Substitutions in a nanobody designed against urease accessory protein UreE

The target is urease accessory protein UreE from Bacillaceae.

Target sequence: MIIEKIVTNIEQMAKEDLDKRHKEKVYLESAHLVKRIQRVTTDHGTEIGIRLKDPRDLVAGDVLFMDDKNMIIIDVLSDDLIIISPRSLQEMGTIAHQLGNRHLPAQFEEDEMLVQYDYLVEELLQELQIPFRREDRKVKQAFRHIGHSHES

Starting nanobody, numbered sequentially along the chain: EVQLLESGGGEVQPGGSLRLSCAASGFTEIGNSFSWYRQAPGKQREWVSYINYRGNAIYAESVKGRFTISRDNAKNTLYLQMSSLRAEDTAVYYCAKSKDPDRVNMGASDMDVWGQGTLVTVKP

Modelled complex:
């Protein structure tokens, strides 16, 4: 089976349409969401070639295939994250600049900064006395390195 | 040389429990991902469970909630705790090492090292 486009995402589906279908899953490490061309195997043993023409990354909950009774969806394994909760814009600016200088990819949710766990990041946050917690969490999008593509 | 050796198979009554072990030797298991597979008589080998190097686990729908995969890096050993066993769980169980530890792969062709297997029989 070759998949050349994403049908939809489960977050864009009505609950009734989602609940009436059996879910077959492709599990990915979050780092592999950037791979628009890859071979994967579902939790039912189905082999799938993903070969997307659309230039966007895969996102958790993306639907690869759907009919009246079945759907094949992307699911992501949890990452070991540091969730940084700066108390001010100055603290956010400080830690974002420090981690940016180290080329660490990050995601942002409202007042929080998310990075993958790194012992040195933990030590830095403790030294700067910036609030954080460590948590296993499924991300929706890949962490992208800043230097991946300076230009085209 | 990398080797995997399963143990813990045997006969059990329906509803019973067994714990399978998979001892790894000849490699550092840190940074590796593993799966359990099973093959019932006359059927194709099927994927049962997967665990990555961080300990995150995934299960086939048929065993979800009844089986638990785990790893002990200090002992270089993988486990499959099976509970609420049914007749359809009767099979030879194999552990396997993924070719690429950074990929979540559930196809048999994605494995580069296989154990010899251990037989689990759930009496009718």
């Amino acid at each position: 089976m070759i998949i050349e486009k994403i049908v939809t995402n489960i977050e864009q589906m009505a609950k009734e349409d989602l609940d009436k279908r059996h879910k077959e899953k492709v599990y990915l490490e979050s780092a592999h969401l950037v791979k628009r061309i890859q071979r994967v195997t579902t939790d039912h043993g189905t082999e799938i070639g993903i070969r997307l023409k659309d230039p966007r990354d895969l996102v958790a909950g993306d639907v690869l295939f759907m009919d009246d009774k079945n759907m094949i969806i992307i699911d992501v394994l949890s990452d070991d994250l540091i969730i940084i909760s700066p108390r001010s814009l100055q603290e956010m600016g400080t830690i974002a600049h420090q981690l940016g200088n180290r080329h660490l990819p990050a995601q942002f949710e409202e007042d929080e900064m998310l990075v993958q766990y790194d012992y040195l990041v933990e030590e830095l946050l403790q030294e700067l006395q910036i609030p954080f917690r460590r948590e296993d969490r499924k991300v929706k999008q890949a962490f992208r390195h800043i230097g991946h593509s300076h230009e085209s | 040389e990398v080797q995997l050796l399963e143990s813990g198979g045997g006969e059990v009554q329906p509803g019973g429990s067994l714990r399978l072990s998979c001892a790894a030797s000849g490699f550092t298991e840190i940074g590796n991902s593993f799966s359990w597979y099973r093959q019932a008589p006359g059927k194709q080998r099927e994927w049962v469970s997967y665990i990555n190097y961080r300990g995150n686990a995934i299960y086939a729908e048929s065993v979800k909630g009844r089986f638990t995969i785990s790893r002990d890096n200090a002992k270089n050993t993988l486990y499959l705790q099976m509970s609420s066993l049914r007749a359809e769980d009767t099979a030879v169980y194999y552990c396997a090492k993924s070719k690429d530890p950074d990929r979540v792969n559930m196809g048999a062709s994605d494995m580069d090292v296989w154990g010899q297997g251990t037989l689990v029989t759930v009496k009718p």

Every structure and binding effect described here is predicted by computation, and none is measured.

(1) The first candidate changes Arg54 to Leu in the binder's CDR2, where the arginine forms a salt bridge with target Glu29 and a hydrogen bond to the backbone of target Ser78. The result is a large predicted loss, and the starting design remains the running best. No reliable placement on UreE is found, plausibly because leucine can supply neither the charge nor the hydrogen bond.

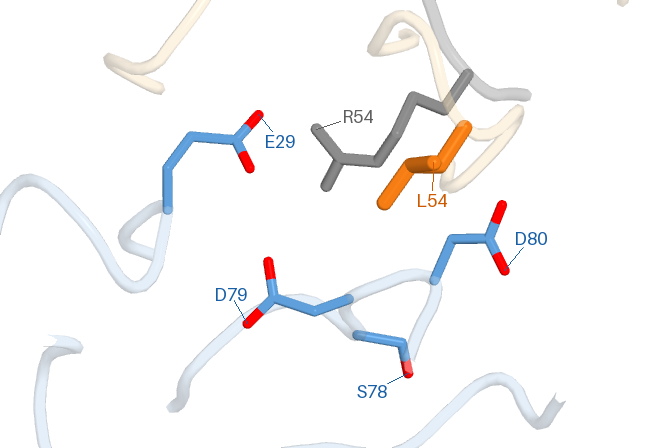
Arg54 to Leu, with the old side chain in gray, the new one in orange, and target Glu29, Ser78, Asp79 and Asp80 in blue. Throughout, dashed lines are the polar contacts of just the one model drawn; the text counts only contacts that most of the models share.

(2) Asn52 to Asp alters a CDR2 residue that hydrogen bonds to target Glu29 and rests against target Leu77. The substitution is computed to be strongly unfavorable and is dropped. The complex has no dependable geometry. Although aspartate is about the size of asparagine, it replaces a hydrogen bond donor with a negative charge, which probably repels Glu29.

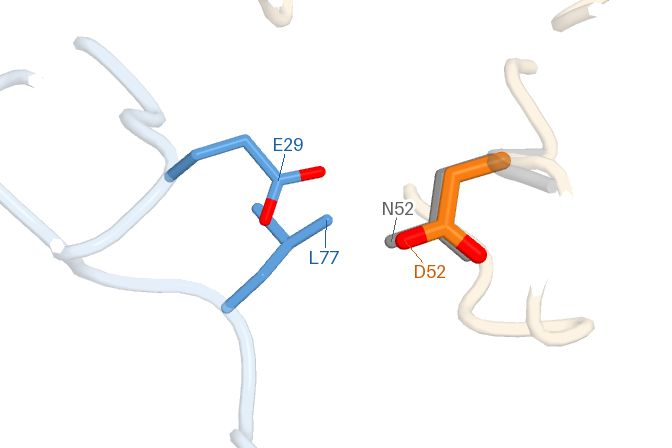
Asn52 to Asp beside target Glu29 and Leu77, with the variant laid onto the earlier design's pose.

(3) In CDR3, Val104 to Leu enlarges a side chain nestled among target Tyr27, Leu28, Glu29 and Leu77. Predicted binding is sharply reduced, so valine stays. The nanobody's position becomes uncertain. Since both residues are hydrophobic, the likely difficulty is shape, with leucine reaching farther than the site allows.

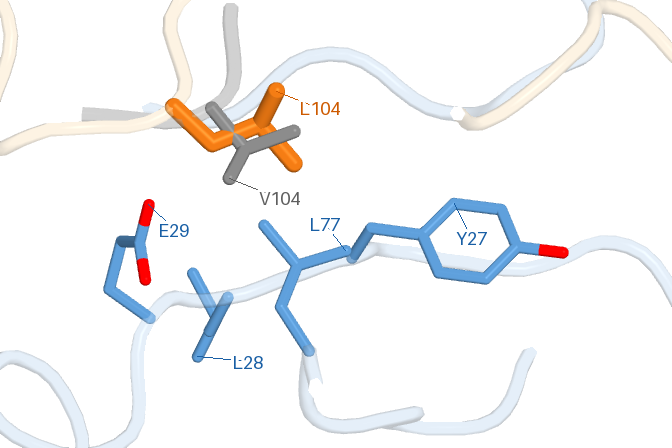
Val104 to Leu among target Tyr27, Leu28, Glu29 and Leu77.

(4) Ser109 to Lys adds a charge at a CDR3 position that only grazes target Glu47. Predicted binding is essentially unchanged, and the substitution is not kept. The lysine forms a salt bridge with Glu47 but also approaches target Arg39, so attraction and repulsion may roughly cancel.

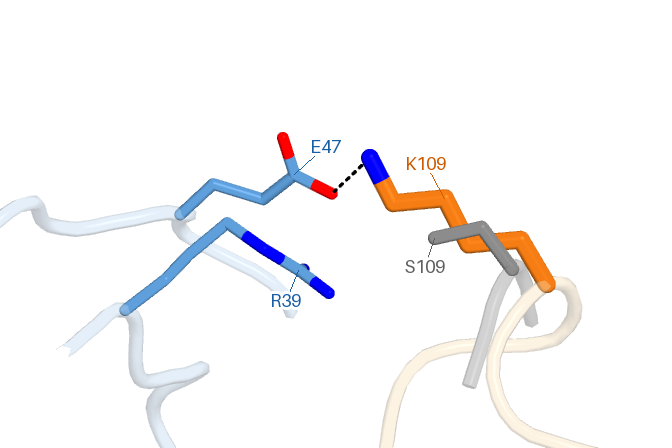
Ser109 to Lys, shown with target Arg39 and Glu47.

(5) This candidate combines Arg54 to Gly with Ile58 to Glu in CDR2. The arginine engages target Glu29 and Ser78, while the isoleucine lies against target Tyr27 and Leu77. The predicted effect is strongly negative, and neither change is retained. No convincing complex emerges. Removing a salt bridge and putting a charge on a hydrophobic patch could each be costly, but their shares cannot be separated.

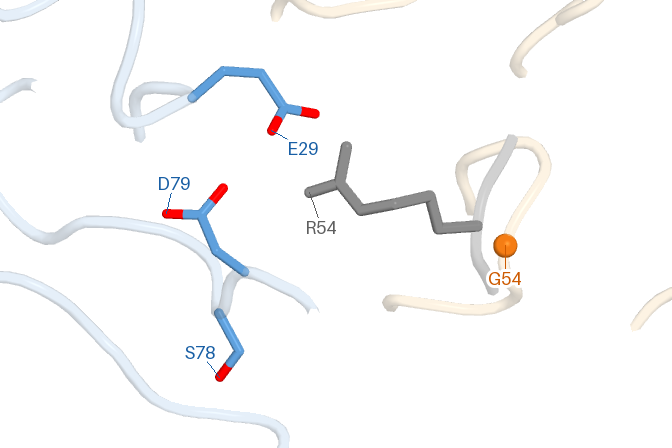
Arg54 to Gly near target Glu29, Ser78 and Asp79, with the variant superposed on the earlier design's pose.

(6) Asn52 to Gly removes the binder side chain that meets target Glu29 and Leu77. A large predicted loss follows, leaving the running best as it was. The binder cannot be placed with confidence. Because glycine introduces no charge, this suggests that the asparagine's own contacts matter, although added loop flexibility may contribute.

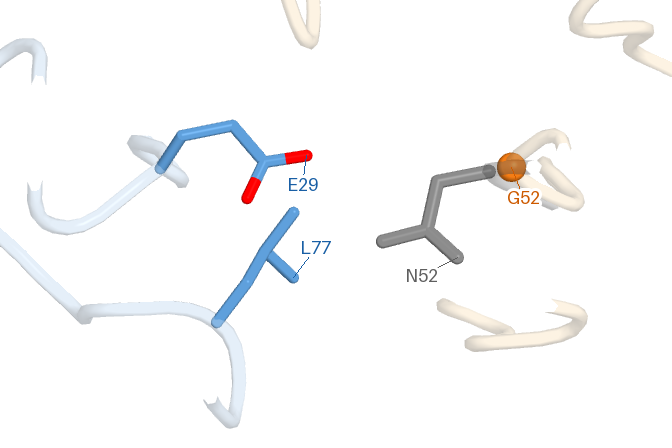
Asn52 to Gly, shown with target Glu29 and Leu77.

(7) Arg103 to Gln replaces a CDR3 residue that leans on target His32 and hydrogen bonds to the backbone of target Arg39. The substitution is computed to be favorable, and this candidate becomes the running best. Glutamine keeps the His32 contact and gives up the hydrogen bond, so the contacts alone do not explain the gain. One possibility is that a neutral side chain sits more comfortably near the positive Arg39.

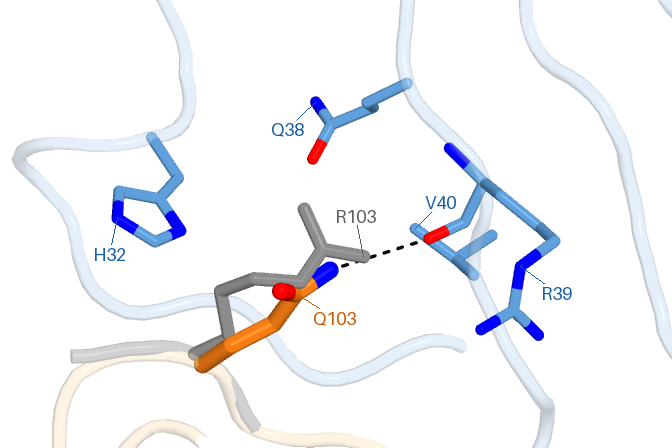
Arg103 to Gln beside target His32, Gln38, Arg39 and Val40.

(8) Val104 to Tyr and Gly107 to Gln are made together in CDR3. The valine contacts target Tyr27, Leu28, Glu29 and Leu77, whereas the glycine scarcely reaches target Thr41. Predicted binding is greatly reduced, and the pair is set aside. The binding mode is unresolved. A tyrosine ring probably overfills a site that did not accept leucine, though the glutamine may add to the loss.

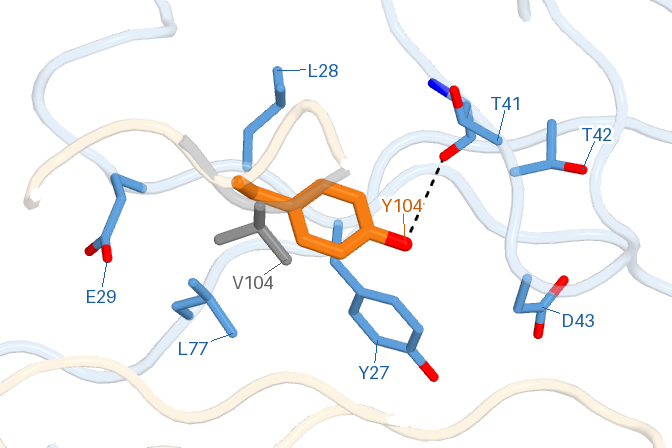
Val104 to Tyr, with target Tyr27, Leu28, Glu29 and Leu77 among the residues drawn.

(9) Asn56 to Lys in CDR2 is paired with Ala108 to Val in CDR3. The asparagine brushes target Leu77 and Ser78, and the alanine has no persistent partner on UreE. The predicted effect is positive, and both substitutions join Gln103 in the running best. Lys56 forms a salt bridge with target Asp136, while Val108 still makes no lasting contact. Elsewhere, binder Gln103 loses its packing against target His32, and binder Asp110 its salt bridge with target Arg39. The new charge pair is a plausible source of the gain, but neither substitution is tested alone.

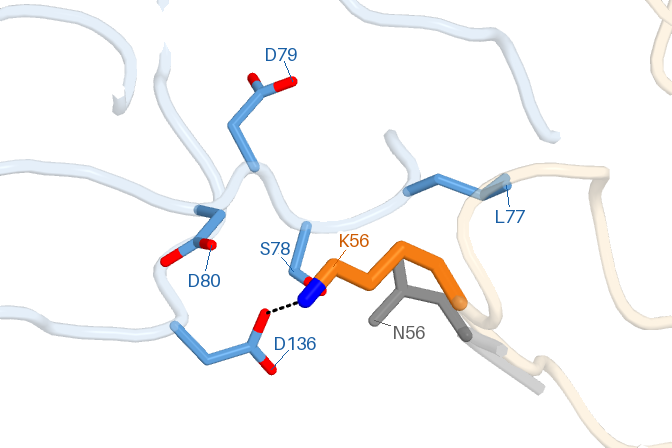
Asn56 to Lys near target Leu77, Ser78, Asp79, Asp80 and Asp136.

(10) Lys56 to Arg exchanges the binder's partner for target Asp136 for another positive residue. This brings a predicted loss, and lysine is retained. Arginine preserves the salt bridge, lies against target Leu77 and Ser78, and hydrogen bonds to the serine's side chain and backbone. Binder Gln103 also gains a hydrogen bond to the backbone of target Arg39. These richer contacts do not account for the outcome, which might reflect the cost of ordering and desolvating the larger group.

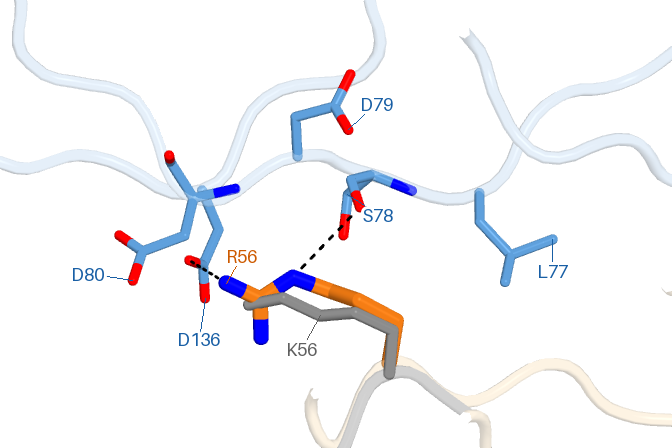
Lys56 to Arg near target Leu77, Ser78, Asp79, Asp80 and Asp136.

(11) Tyr59 to Asn in CDR2 and Ser109 to Gly in CDR3 shrink residues that lightly touch target Tyr27 and Glu47, respectively. The pair is computed to be about neutral and is not carried forward. Neither new residue holds a contact with UreE, and binder Lys64 no longer lies near the like charge of target Lys25. Both substituted positions appear peripheral.

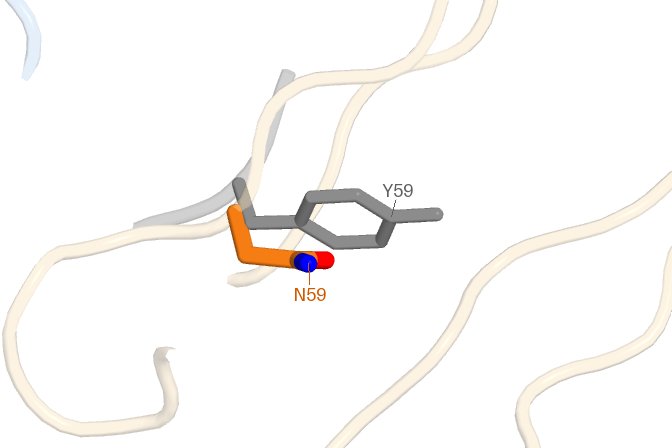
Tyr59 to Asn, with no target residue close enough to be drawn.

(12) Gly107 to Ile puts a branched side chain where CDR3 only skims target Thr41. The predicted effect is negative, so glycine stays. Isoleucine settles against target Arg39, and binder Gln103 and Met106 gain contacts with target His32 and Thr41, respectively. However, binder Asn105 loses its hydrogen bond to the Thr41 backbone, binder Ile58 leaves target Leu77, and binder Glu61 approaches the like charge of target Asp43. The added bulk seems to shift the binder at the expense of more useful interactions.

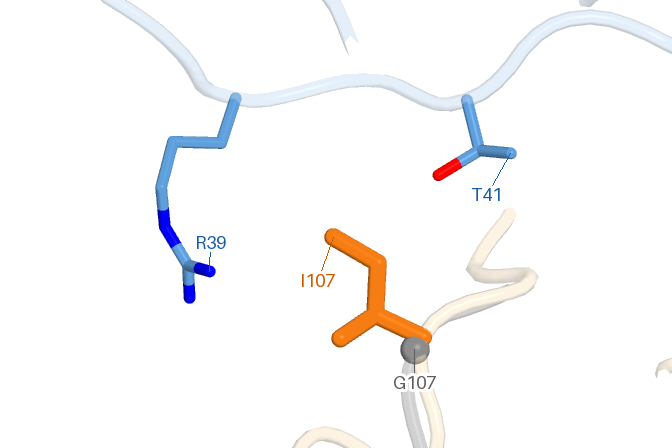
Gly107 to Ile beside target Arg39 and Thr41, with the old binder laid onto the new pose.

(13) Asp102 to Ala removes a CDR3 charge that, in the running best, makes only glancing contact with target Glu29 and His32. There is no appreciable predicted change, and aspartate is kept. Alanine touches the same residues just as lightly, suggesting that the carboxylate contributes little.

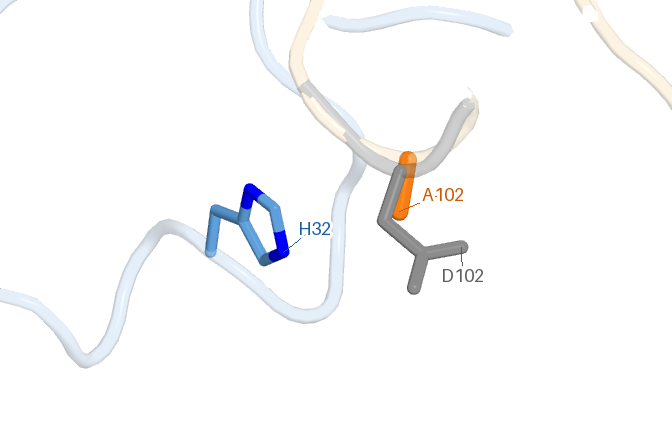
Asp102 to Ala, shown with target His32.

(14) Ile58 to Met puts a longer, unbranched side chain at the CDR2 position covering target Tyr27 and Leu77. It is computed to be highly unfavorable and is discarded. Methionine reaches both residues, and binder Gln103 gains a hydrogen bond to the backbone of target Arg39. Binder Asn52 and Val104, though, lose their packing against target Leu77 and Glu29, respectively. Such modest changes hardly explain so large a loss, but isoleucine's more rigid shape may help seat its neighbors.

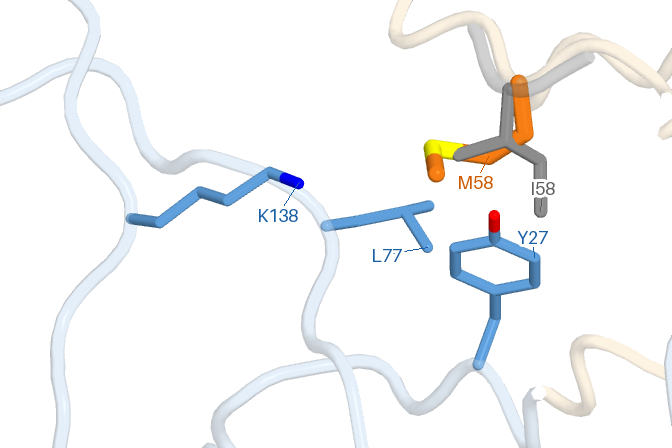
Ile58 to Met near target Tyr27, Leu77 and Lys138.

(15) Tyr50 to Leu in CDR2 accompanies Gly107 to Leu in CDR3. The tyrosine presses on target Leu77, and the glycine is in marginal contact with target Thr41. Together they give a large predicted loss, and the running best stands. Leu50 has no stable contact, while Leu107 lies against target Arg39 and Glu47. Binder Asn105 and Asp110 lose their hydrogen bonds to Thr41, and binder Glu61 and Lys64 come near target Asp43. The disturbance at Thr41 resembles that in candidate 12, suggesting that bulk at position 107 is again disruptive, though losing the aromatic ring may matter as well.

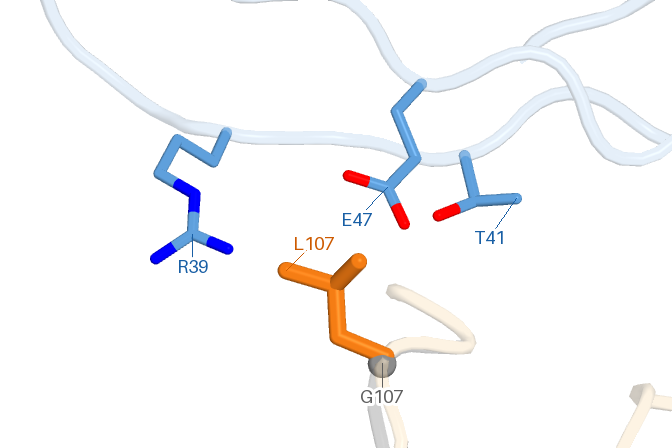
Gly107 to Leu near target Arg39, Thr41 and Glu47, with the old binder superposed on the new pose.

(16) Asn52 to Tyr and Val104 to Tyr change two binder residues that share target Glu29 and Leu77, with the valine also meeting target Tyr27 and Leu28. Predicted binding is severely reduced, and neither is adopted. No trustworthy arrangement of the two proteins results. The rings probably crowd a surface suited to compact residues, but their separate effects are unknown.

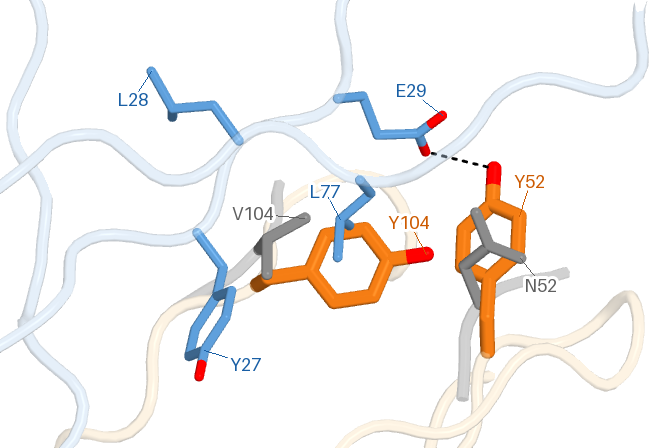
Val104 to Tyr and Asn52 to Tyr among target Tyr27, Leu28, Glu29 and Leu77.

(17) Asn52 to Gln lengthens the CDR2 amide that hydrogen bonds to target Glu29 and touches target Leu77. The substitution is computed to be unfavorable, so asparagine remains. Glutamine keeps the hydrogen bond but not the Leu77 contact. Binder Val104 loses its packing with target Leu28 and Glu29, while binder Ser109 gains a hydrogen bond to target Glu47. Keeping the amide may explain why the loss is milder than with aspartate or glycine, while the extra methylene appears to loosen the local fit.

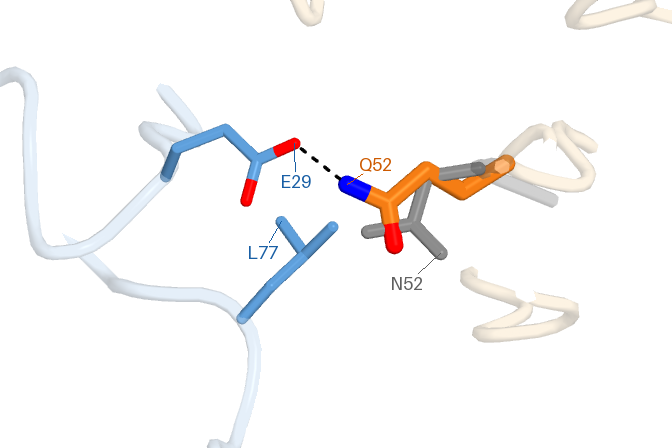
Asn52 to Gln beside target Glu29 and Leu77.

(18) Met106 to Leu alters a CDR3 residue that rests on target Tyr27 in the running best. Predicted binding is improved, and the candidate becomes the running best. Leucine holds Tyr27 and also contacts target Asp43, although binder Val104 loses its packing against target Glu29. The shorter, branched side chain may fit this surface with less loss of conformational freedom.

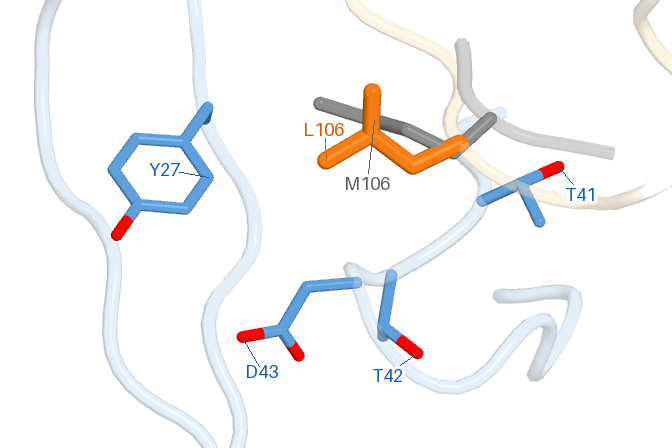
Met106 to Leu near target Tyr27, Thr41, Thr42 and Asp43.

The best design overall carries Asn56 to Lys, Arg103 to Gln, Met106 to Leu and Ala108 to Val. It shows a large predicted gain over the start, and its interface is modelled with confidence.

Its sequence is: EVQLLESGGGEVQPGGSLRLSCAASGFTEIGNSFSWYRQAPGKQREWVSYINYRGKAIYAESVKGRFTISRDNAKNTLYLQMSSLRAEDTAVYYCAKSKDPDQVNLGVSDMDVWGQGTLVTVKP

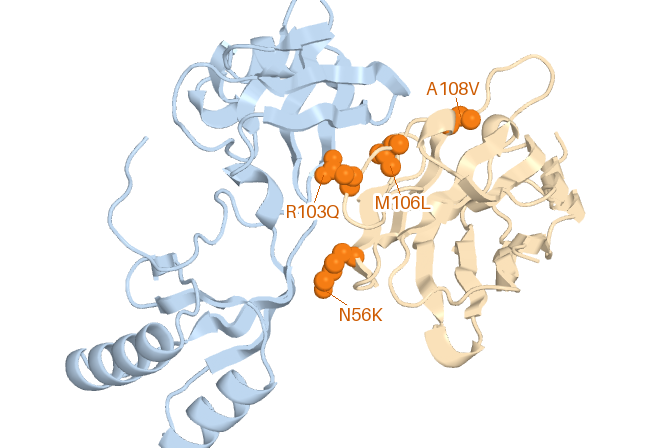
The whole final complex, with the target in pale blue, the binder in pale orange, and the side chains that differ from the start as orange spheres.

The predictions favor a binder that covers target Tyr27 and Leu77 with closely fitted hydrophobic side chains. Valine is preferred at binder position 104, isoleucine at 58 and leucine at 106, with Tyr50 alongside and framework Trp47 against target Asp43. Shape matters here, since even conservative exchanges can bring large predicted losses.

The neighboring acidic residues favor hydrogen bond donors and positive charges. In the final model, binder Asn52 offers a short amide to target Glu29, Arg54 pairs with target Glu29 and Asp79, and Lys56, preferred over arginine, pairs with target Asp136. In CDR3, neutral Gln103 hydrogen bonds to target His32, while Asn105 and Asp110 hold target Thr41, an arrangement that glycine at 107 appears to permit.

The predictions argue against removing the binder's Arg54, changing the size or charge of Asn52, lengthening Ile58, or adding bulk at 104 or 107. Binder positions 59, 102 and 109 tolerate the changes tried but gain nothing from them, and additional contacts do not by themselves improve predicted binding.